# Point mutations in a nanobody directed at a Loigolactobacillus protein

The surface covered by the binder is a patch of β-strands and adjoining loops, with a helix at one edge, on an aromatic compound catabolic protein from Loigolactobacillus. It mixes nonpolar side chains with polar and charged ones. All structures and outcomes here are computed predictions, and real binding may differ.

Target sequence: MNLIEFLGIETVKQTAEQVVLRLPVTDQLKQPFGLVHGGINAVLAETAASLGANESARAWHKIAVGVDLEVHHLRAVQAGVLEATATPIHAGKTVQAWQVELTETTKQVVTASATVTLLLQKQARV

Starting nanobody sequence: EVQLVESGGGVVQPGGSLRLSCAASGSIADTFLMAWYRQAPGKQRELVALIFSSGRIFSADSVKGRFTISRVNAKDTVYLQMNSLRPEDTALYYCYMDELVDGRTVPYWGQGTLVTVSS

Predicted starting complex, target first:
């Protein structure tokens, strides 16, 4: 069971132009005070951007590897459904940058914002 | 305008069973997530079970093995089969559905159906 399956992340849309992930808030995502752990925002942002970057990287026989992640945690979350929407800022053949907006969908509020930088590398083994 | 219509709640003895159902009263273009939540008096609303459009299911640990969520093929209808009911399952049960519209989630909530488990 990989991390995505373990956390319960569902991919709703996955293209080179947009990735949408959803994650129902469950107790396993919460820190000791009952709020969703801020690291969950980081996992969602990294995952969404990586999936998006890999959509175009495949055409160039490359894989996208995250090299920088910056997350601004804007609102605490206790319940509902988290959604990460990733869109490219720059989708180059060597470097990509993606913007990720995180929302809690049952209240439709922005909860975090992130930027992910990825390097596209040739696949070491096929 | 679109309302979720819940049914199947009621009073039942411990160990009994109930089946909740929920359907959209109007049209929801693309339903991606369907779920049941519950809220006991004085407690926070909690996820009971959900099903994604992919068919992947999640259930809370407190109901695993007792409750089963299901959906009707590509329709806006979701069920919760509740078996081996316990007094702590007493709560107002809410139906939740959403759709993805132009890259955004649009949530829908039911008004709730009461389940009471008592002798």
């Amino acid at each position: 069971m990989n991390l995505i399956e373990f956390l319960g992340i569902e991919t709703v849309k996955q293209t080179a132009e947009q990735v949408v992930l959803r994650l129902p808030v469950t107790d396993q995502l919460k820190q000791p005070f009952g709020l969703v752990h801020g690291g969950i925002n980081a996992v969602l942002a990294e995952t969404a951007a990586s999936l998006g970057a890999n959509e175009s990287a495949r055409a160039w026989h490359k894989i996208a590897v995250g090299v920088d992640l910056e997350v601004h945690h804007l609102r605490a979350v206790q319940a509902g459904v988290l959604e990460a929407t990733a869109t490219p800022i720059h989708a180059g053949k060597t470097v990509q940058a993606w913007q990720v907006e995180l929302t809690e969908t049952t209240k439709q509020v922005v909860t975090a914002s992130a930027t992910v930088t990825l390097l596209l590398q040739k696949q070491a083994r096929v | 305008e679109v309302q979720l219509v819940e049914s199947g709640g009621g009073v039942v003895q411990p160990g009994g069973s109930l089946r909740l159902s929920c359907a959209a009263s109007g049209s929801i273009a693309d339903t991606f997530l369907m779920a049941w939540y519950r809220q006991a008096p004085g407690k926070q609303r909690e996820l009971v079970a959900l099903i994604f459009s992919s068919g992947r299911i999640f259930s809370a640990d407190s109901v695993k093995g007792r409750f089963t969520i299901s959906r009707v093929n590509a329709k806006d209808t979701v069920y919760l089969q509740m078996n081996s009911l316990r007094p702590e399952d007493t709560a107002l049960y809410y139906c939740y559905m959403d759709e993805l519209v132009d890259g955004r989630t649009v949530p829908y909530w039911g008004q709730g159906t009461l389940v009471t488990v008592s002798s």

Residues are numbered sequentially along each chain, without an antibody numbering scheme. Each step applies one mutation to the running best, initially the starting nanobody, whose placement on the target is uncertain.

## 1. Y96->T

Binder Y96, in CDR3, has no assignable contacts in the unsettled starting complex. Exchanging its ring for a small threonine ranks lower, and the start is retained. The variant's placement is also uncertain, so contacts offer no explanation.

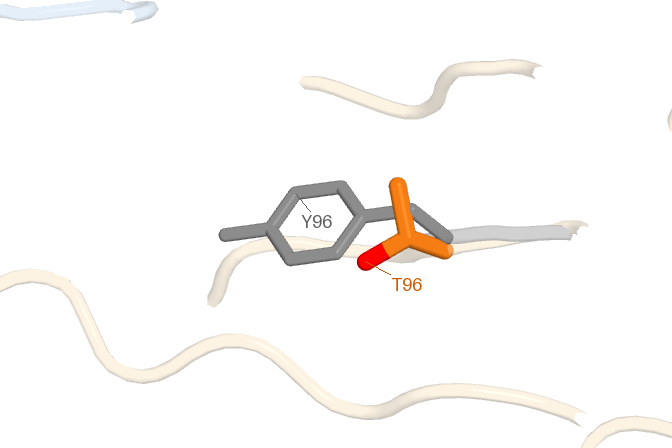
Y96->T is shown with the old binder laid onto the new pose, the old side chain gray and the new one orange; target residues, blue in close-ups, are too distant to be drawn. Throughout, dashed lines are the polar contacts of just the one model drawn; some don't hold up in repeat predictions, and the text doesn't count them.

## 2. S54->Y

A bulky tyrosine replaces binder S54 in CDR2, whose partners are likewise undefined. The mutation is computed to be unfavorable and is dropped. The nanobody still lacks a reliable position, leaving the cause open.

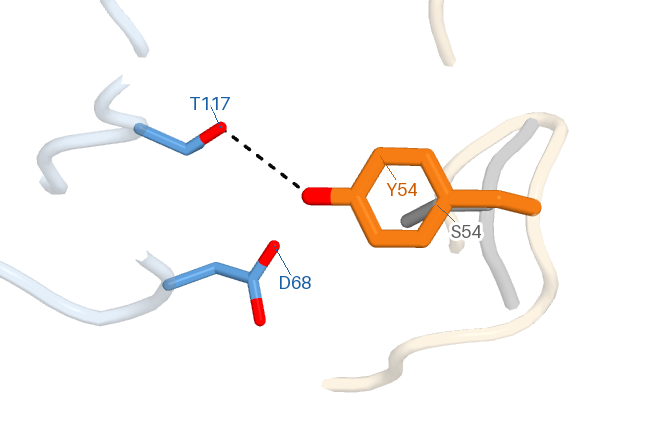
S54->Y is shown near target D68 and T117, with the old binder laid onto the new pose.

## 3. D98->Q

Binder D98, in CDR3 and as yet without a known partner, becomes a neutral glutamine. This is expected to reduce affinity, so the start remains the running best. Neither complex is defined well enough to tie the result to a particular contact.

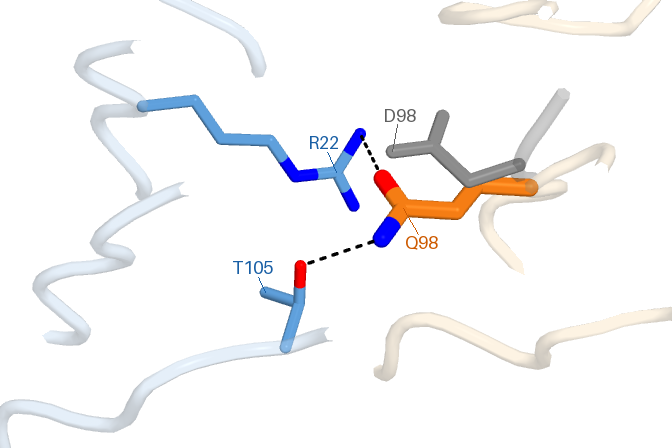
D98->Q is shown with target R22 and T105.

## 4. T31->N

In CDR1, binder T31, also without assignable contacts, gives way to asparagine. The mutation is predicted to stabilize the complex and is carried forward. The nanobody now takes up a definable position, although N31 makes no consistent contact with the target. The benefit may be indirect, perhaps through the shape of CDR1.

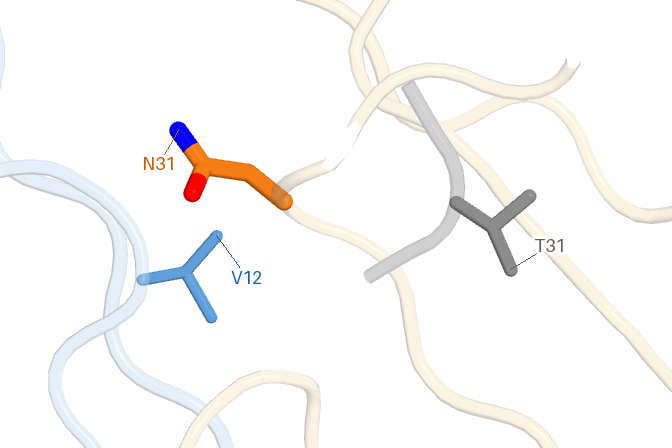
T31->N is shown near target V12, with the old binder laid onto the new pose.

## 5. L100->F

Binder L100, in CDR3, rests against target K13. Enlarging it to phenylalanine ranks lower than the running best, and leucine stays. The ring reaches target V12 and V20 as well as K13, while binder F32 gains contact with target R22. These additions do not explain the decline, but they show that a broader contact need not improve a design.

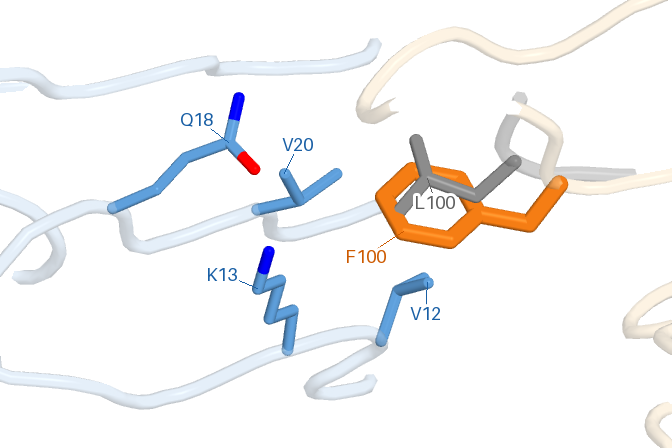
L100->F is shown with target V12, K13, Q18 and V20.

## 6. G103->D

The backbone of binder G103, in CDR3, forms a hydrogen bond with target Q18. Aspartate here is expected to reduce affinity sharply and is rejected. The complex no longer has a dependable arrangement. Glycine permits backbone angles and close approaches that other residues resist, and the loop may need this freedom to meet Q18.

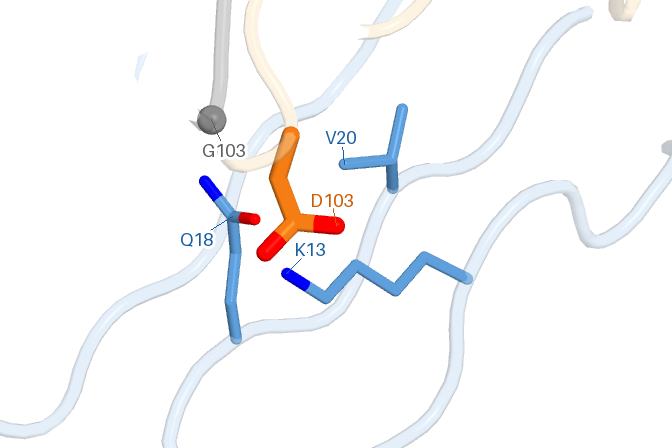
G103->D is shown with target K13, Q18 and V20, the variant laid onto the earlier design's pose.

## 7. G103->S

The same binder glycine, bonded through its backbone to target Q18, is changed to a small, neutral serine. The result is computed to be unfavorable, though less so than aspartate, and glycine is kept.

S103 only grazes target K13, Q18 and V20, without the hydrogen bond. Binder F32, R56 and F58 gain contacts with target R22, E10 and G8, respectively. Meanwhile, binder Y37 leaves target T106, binder F52 leaves target R22, and binder S54 loses its hydrogen bond to target E10. Even a small side chain at this position appears to disturb the wider interface.

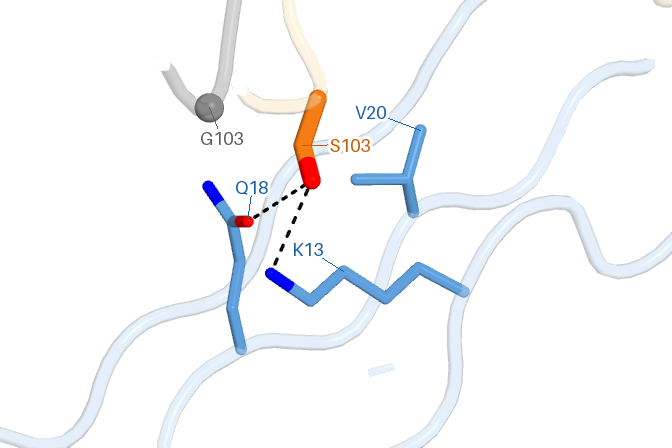
G103->S is shown with target K13, Q18 and V20.

## 8. R104->G

Binder R104, in CDR3, has no persistent contact with the target. Removing its side chain is predicted to destabilize the complex severely, and the running best is unchanged. The nanobody's position becomes uncertain. No lost contact of the arginine accounts for this, but a second glycine beside G103 may make the loop too flexible.

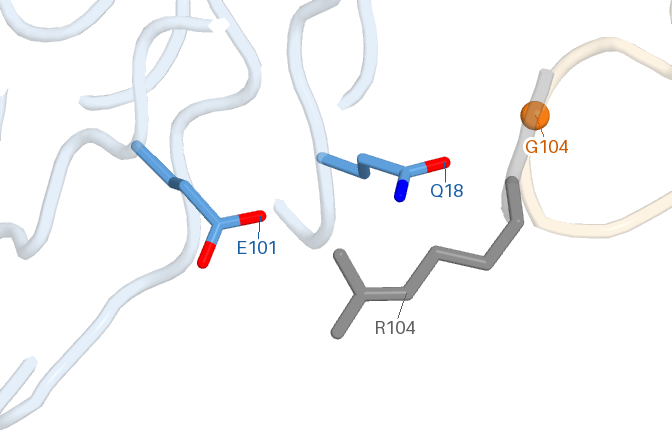
R104->G is shown with target Q18 and E101.

## 9. Y96->F

In the running best, binder Y96 lightly brushes target T105. Phenylalanine, which lacks only the hydroxyl, ranks far lower and is discarded. The variant cannot be placed reliably, an effect that so marginal a contact does not explain.

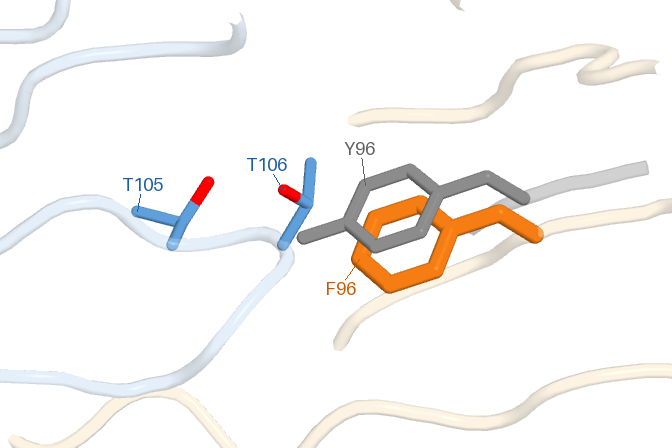
Y96->F is shown with target T105 and T106.

## 10. F58->L

Binder F58, in CDR2, lies against target P24 and T26. Substituting leucine is expected to cause a large reduction in affinity, so phenylalanine remains. The binding mode becomes ill-defined. Leucine is also hydrophobic, but its shorter, branched side chain may fit poorly where a flat ring meets the proline.

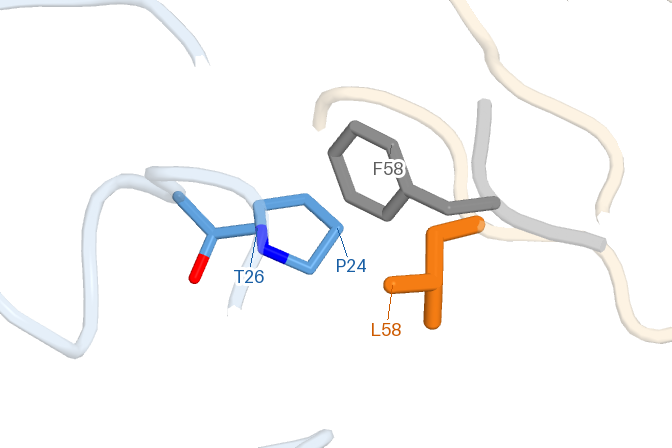
F58->L is shown with target P24 and T26.

## 11. L33->M

Binder L33, in CDR1, makes only glancing contact with target R22 and V81. Methionine is computed to be strongly favorable and joins N31 in the running best.

M33 settles against target R22. Binder Y37 gains a hydrogen bond to target T106, while binder T105 loses one to target R22. The longer, unbranched methionine can probably follow the arginine's side chain more closely than leucine does.

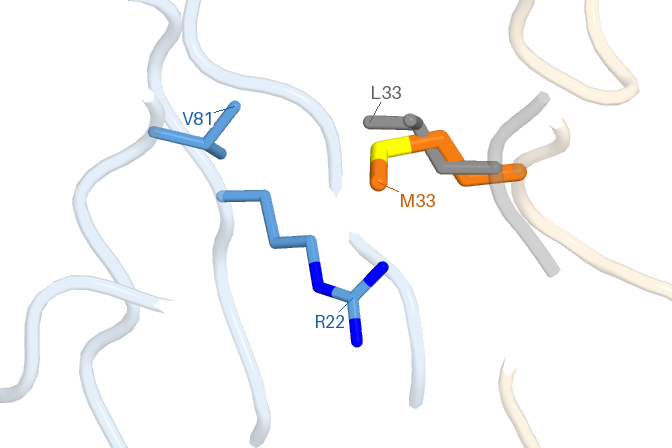
L33->M is shown with target R22 and V81.

## 12. L100->F

With M33 in place, binder L100 contacts target K13 and V20, and phenylalanine is tried again. The mutation is predicted to destabilize the complex and is not adopted. F100 keeps both partners, and binder T105 regains its hydrogen bond to target R22. The contacts again give no clear cause, though both trials suggest that leucine's size or shape suits this site better.

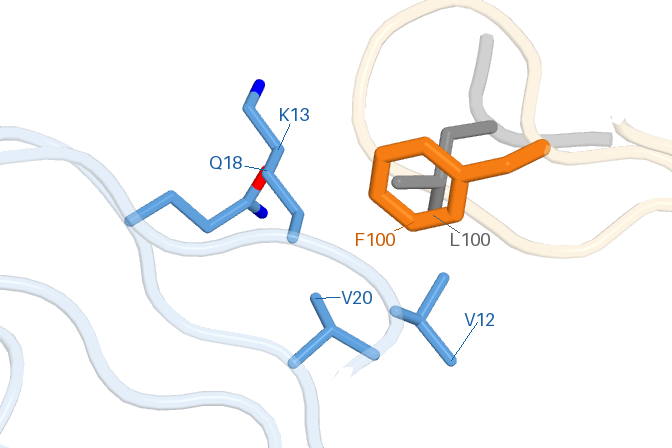
L100->F, made alongside binder M33, is shown with target V12, K13, Q18 and V20.

## 13. D98->Y

Binder D98 now forms a salt bridge with target R22. Replacing it with tyrosine is expected to reduce affinity greatly, and aspartate is retained. No reliable arrangement of the complex remains. Tyrosine removes the countercharge to R22 and adds bulk. Together with the glutamine of step 3, this suggests that the negative charge matters.

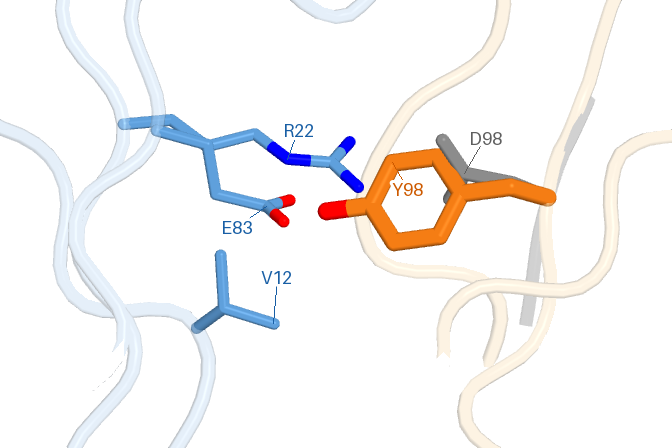
D98->Y is shown with target V12, R22 and E83, the variant laid onto the earlier design's pose.

## 14. F52->I

The ring of binder F52, in CDR2, spans target E10, R22 and P24. The isoleucine variant ranks lower and is set aside.

I52 keeps E10 and P24 but loses R22, and the nanobody shifts. Binder F32 moves from target V12 to P24 and V81, binder M33 gains target P24, and binder Y37 loses both its packing and its hydrogen bond with target T106. A broad ring seems necessary to reach all three partners and hold the orientation.

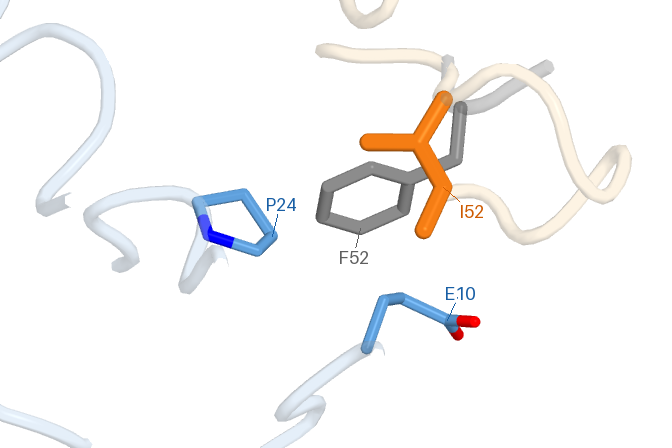
F52->I is shown with target E10 and P24, with the old binder laid onto the new pose.

## 15. F52->S

Binder F52, still covering target E10, R22 and P24, is cut back to serine. This is computed to be highly unfavorable, and the running best stands. The nanobody can no longer be positioned with confidence. The order of phenylalanine, isoleucine and serine suggests that this site depends on a large nonpolar surface.

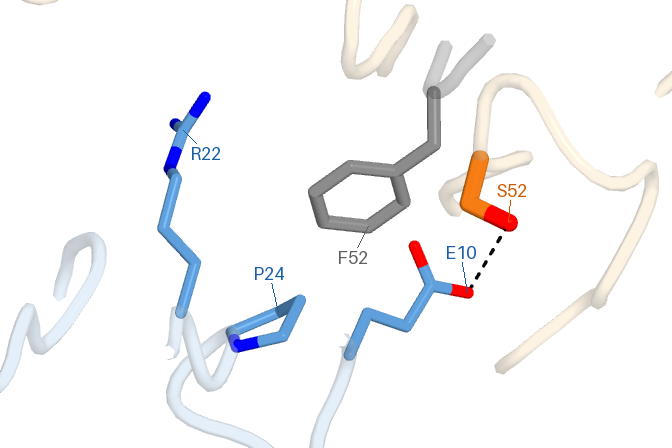
F52->S is shown with target E10, R22 and P24.

## 16. Y96->T

Binder Y96, in faint contact with target T105, is changed to threonine as in step 1, now alongside N31 and M33. Here the mutation is expected to enhance affinity, and it enters the running best.

T96 has no consistent target contact. Binder L100 gains target V12 and binder T105 gains target E83, while binder Y37 loses its hydrogen bond to target T106. The smaller residue may let CDR3 settle differently in this background. Its opposite effect in step 1 shows that a mutation's value can depend on the rest of the binder.

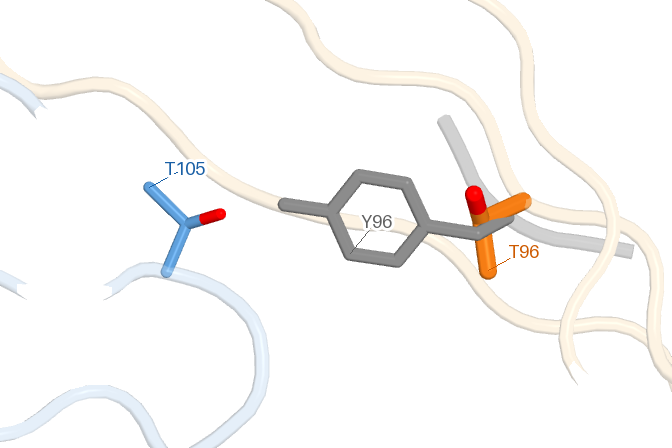
Y96->T, made alongside binder N31 and M33, is shown with target T105.

## 17. F58->M

Binder F58, now against target P24, V25 and T26, is replaced by methionine. The variant ranks about the same, and the running best keeps phenylalanine.

M58 retains only P24. Binder R56 gains packing against target E10, while binder L100 loses target V12. A ring is apparently not essential here, and methionine's length and flexibility may allow a fit that leucine missed in step 10, albeit in an earlier design.

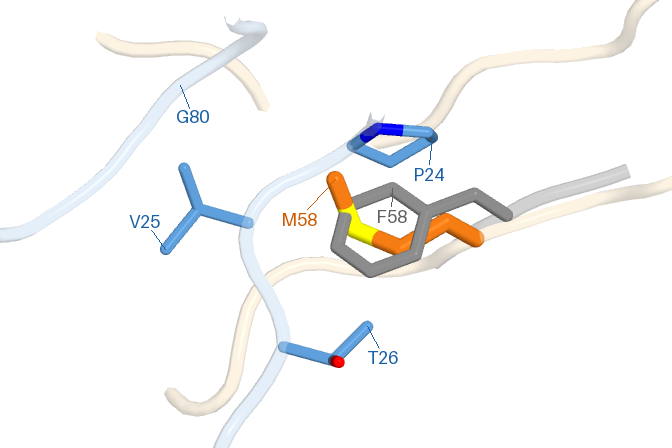
F58->M is shown with target P24, V25, T26 and G80.

## Final design and the target's preferences

The overall best design carries T31->N/L33->M/Y96->T. It ranks far higher than the start, and its interface is predicted with confidence.

Final nanobody sequence: EVQLVESGGGVVQPGGSLRLSCAASGSIADNFMMAWYRQAPGKQRELVALIFSSGRIFSADSVKGRFTISRVNAKDTVYLQMNSLRPEDTALYYCTMDELVDGRTVPYWGQGTLVTVSS

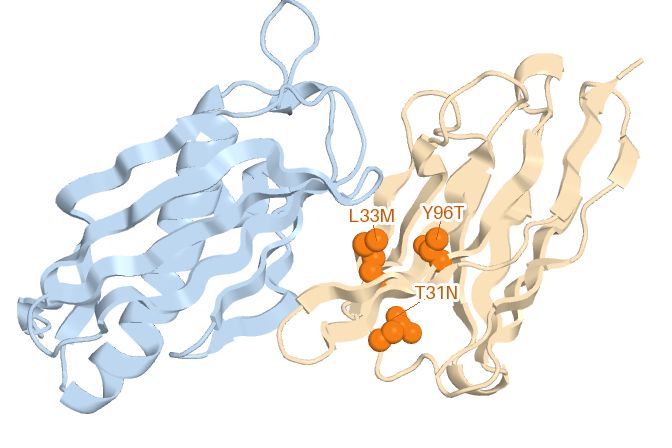
The whole final complex is shown with the target pale blue, the binder pale orange and the side chains that differ from the start as orange spheres.

The predictions favor a binder organized around target R22. Binder D98 supplies a countercharge, F32 and F52 lay aromatic rings against it, and binder T105 forms hydrogen bonds to it and to target E83. Nearby, methionine is preferred to leucine at binder position 33. Target P24 is covered by the nonpolar binder residues L50, F52 and F58; position 52 favors the ring, while 58 also accepts methionine.

Polar and charged partners serve target E10, which takes a hydrogen bond from binder S54 and a salt bridge from binder R56. R56 also bonds to the backbone of target G8 and I9. In CDR3, the predictions favor leucine at 100 against target V12 and K13, and glycine at 103 for the backbone bond to target Q18. Framework Y37 and L47 of the binder meet target T106 and G80, respectively. Binder D61 lies near the like-charged target D27, a possible repulsion that remains untested.

The changes to avoid, by these predictions, are neutralizing binder D98, shrinking F52, adding a side chain at 103, and placing leucine at 58, glycine at 104 or phenylalanine at 96 or 100. Residues with no steady target contact also count: the predictions favor keeping binder N31 and R104, and favor T96 in the design that already carries N31 and M33.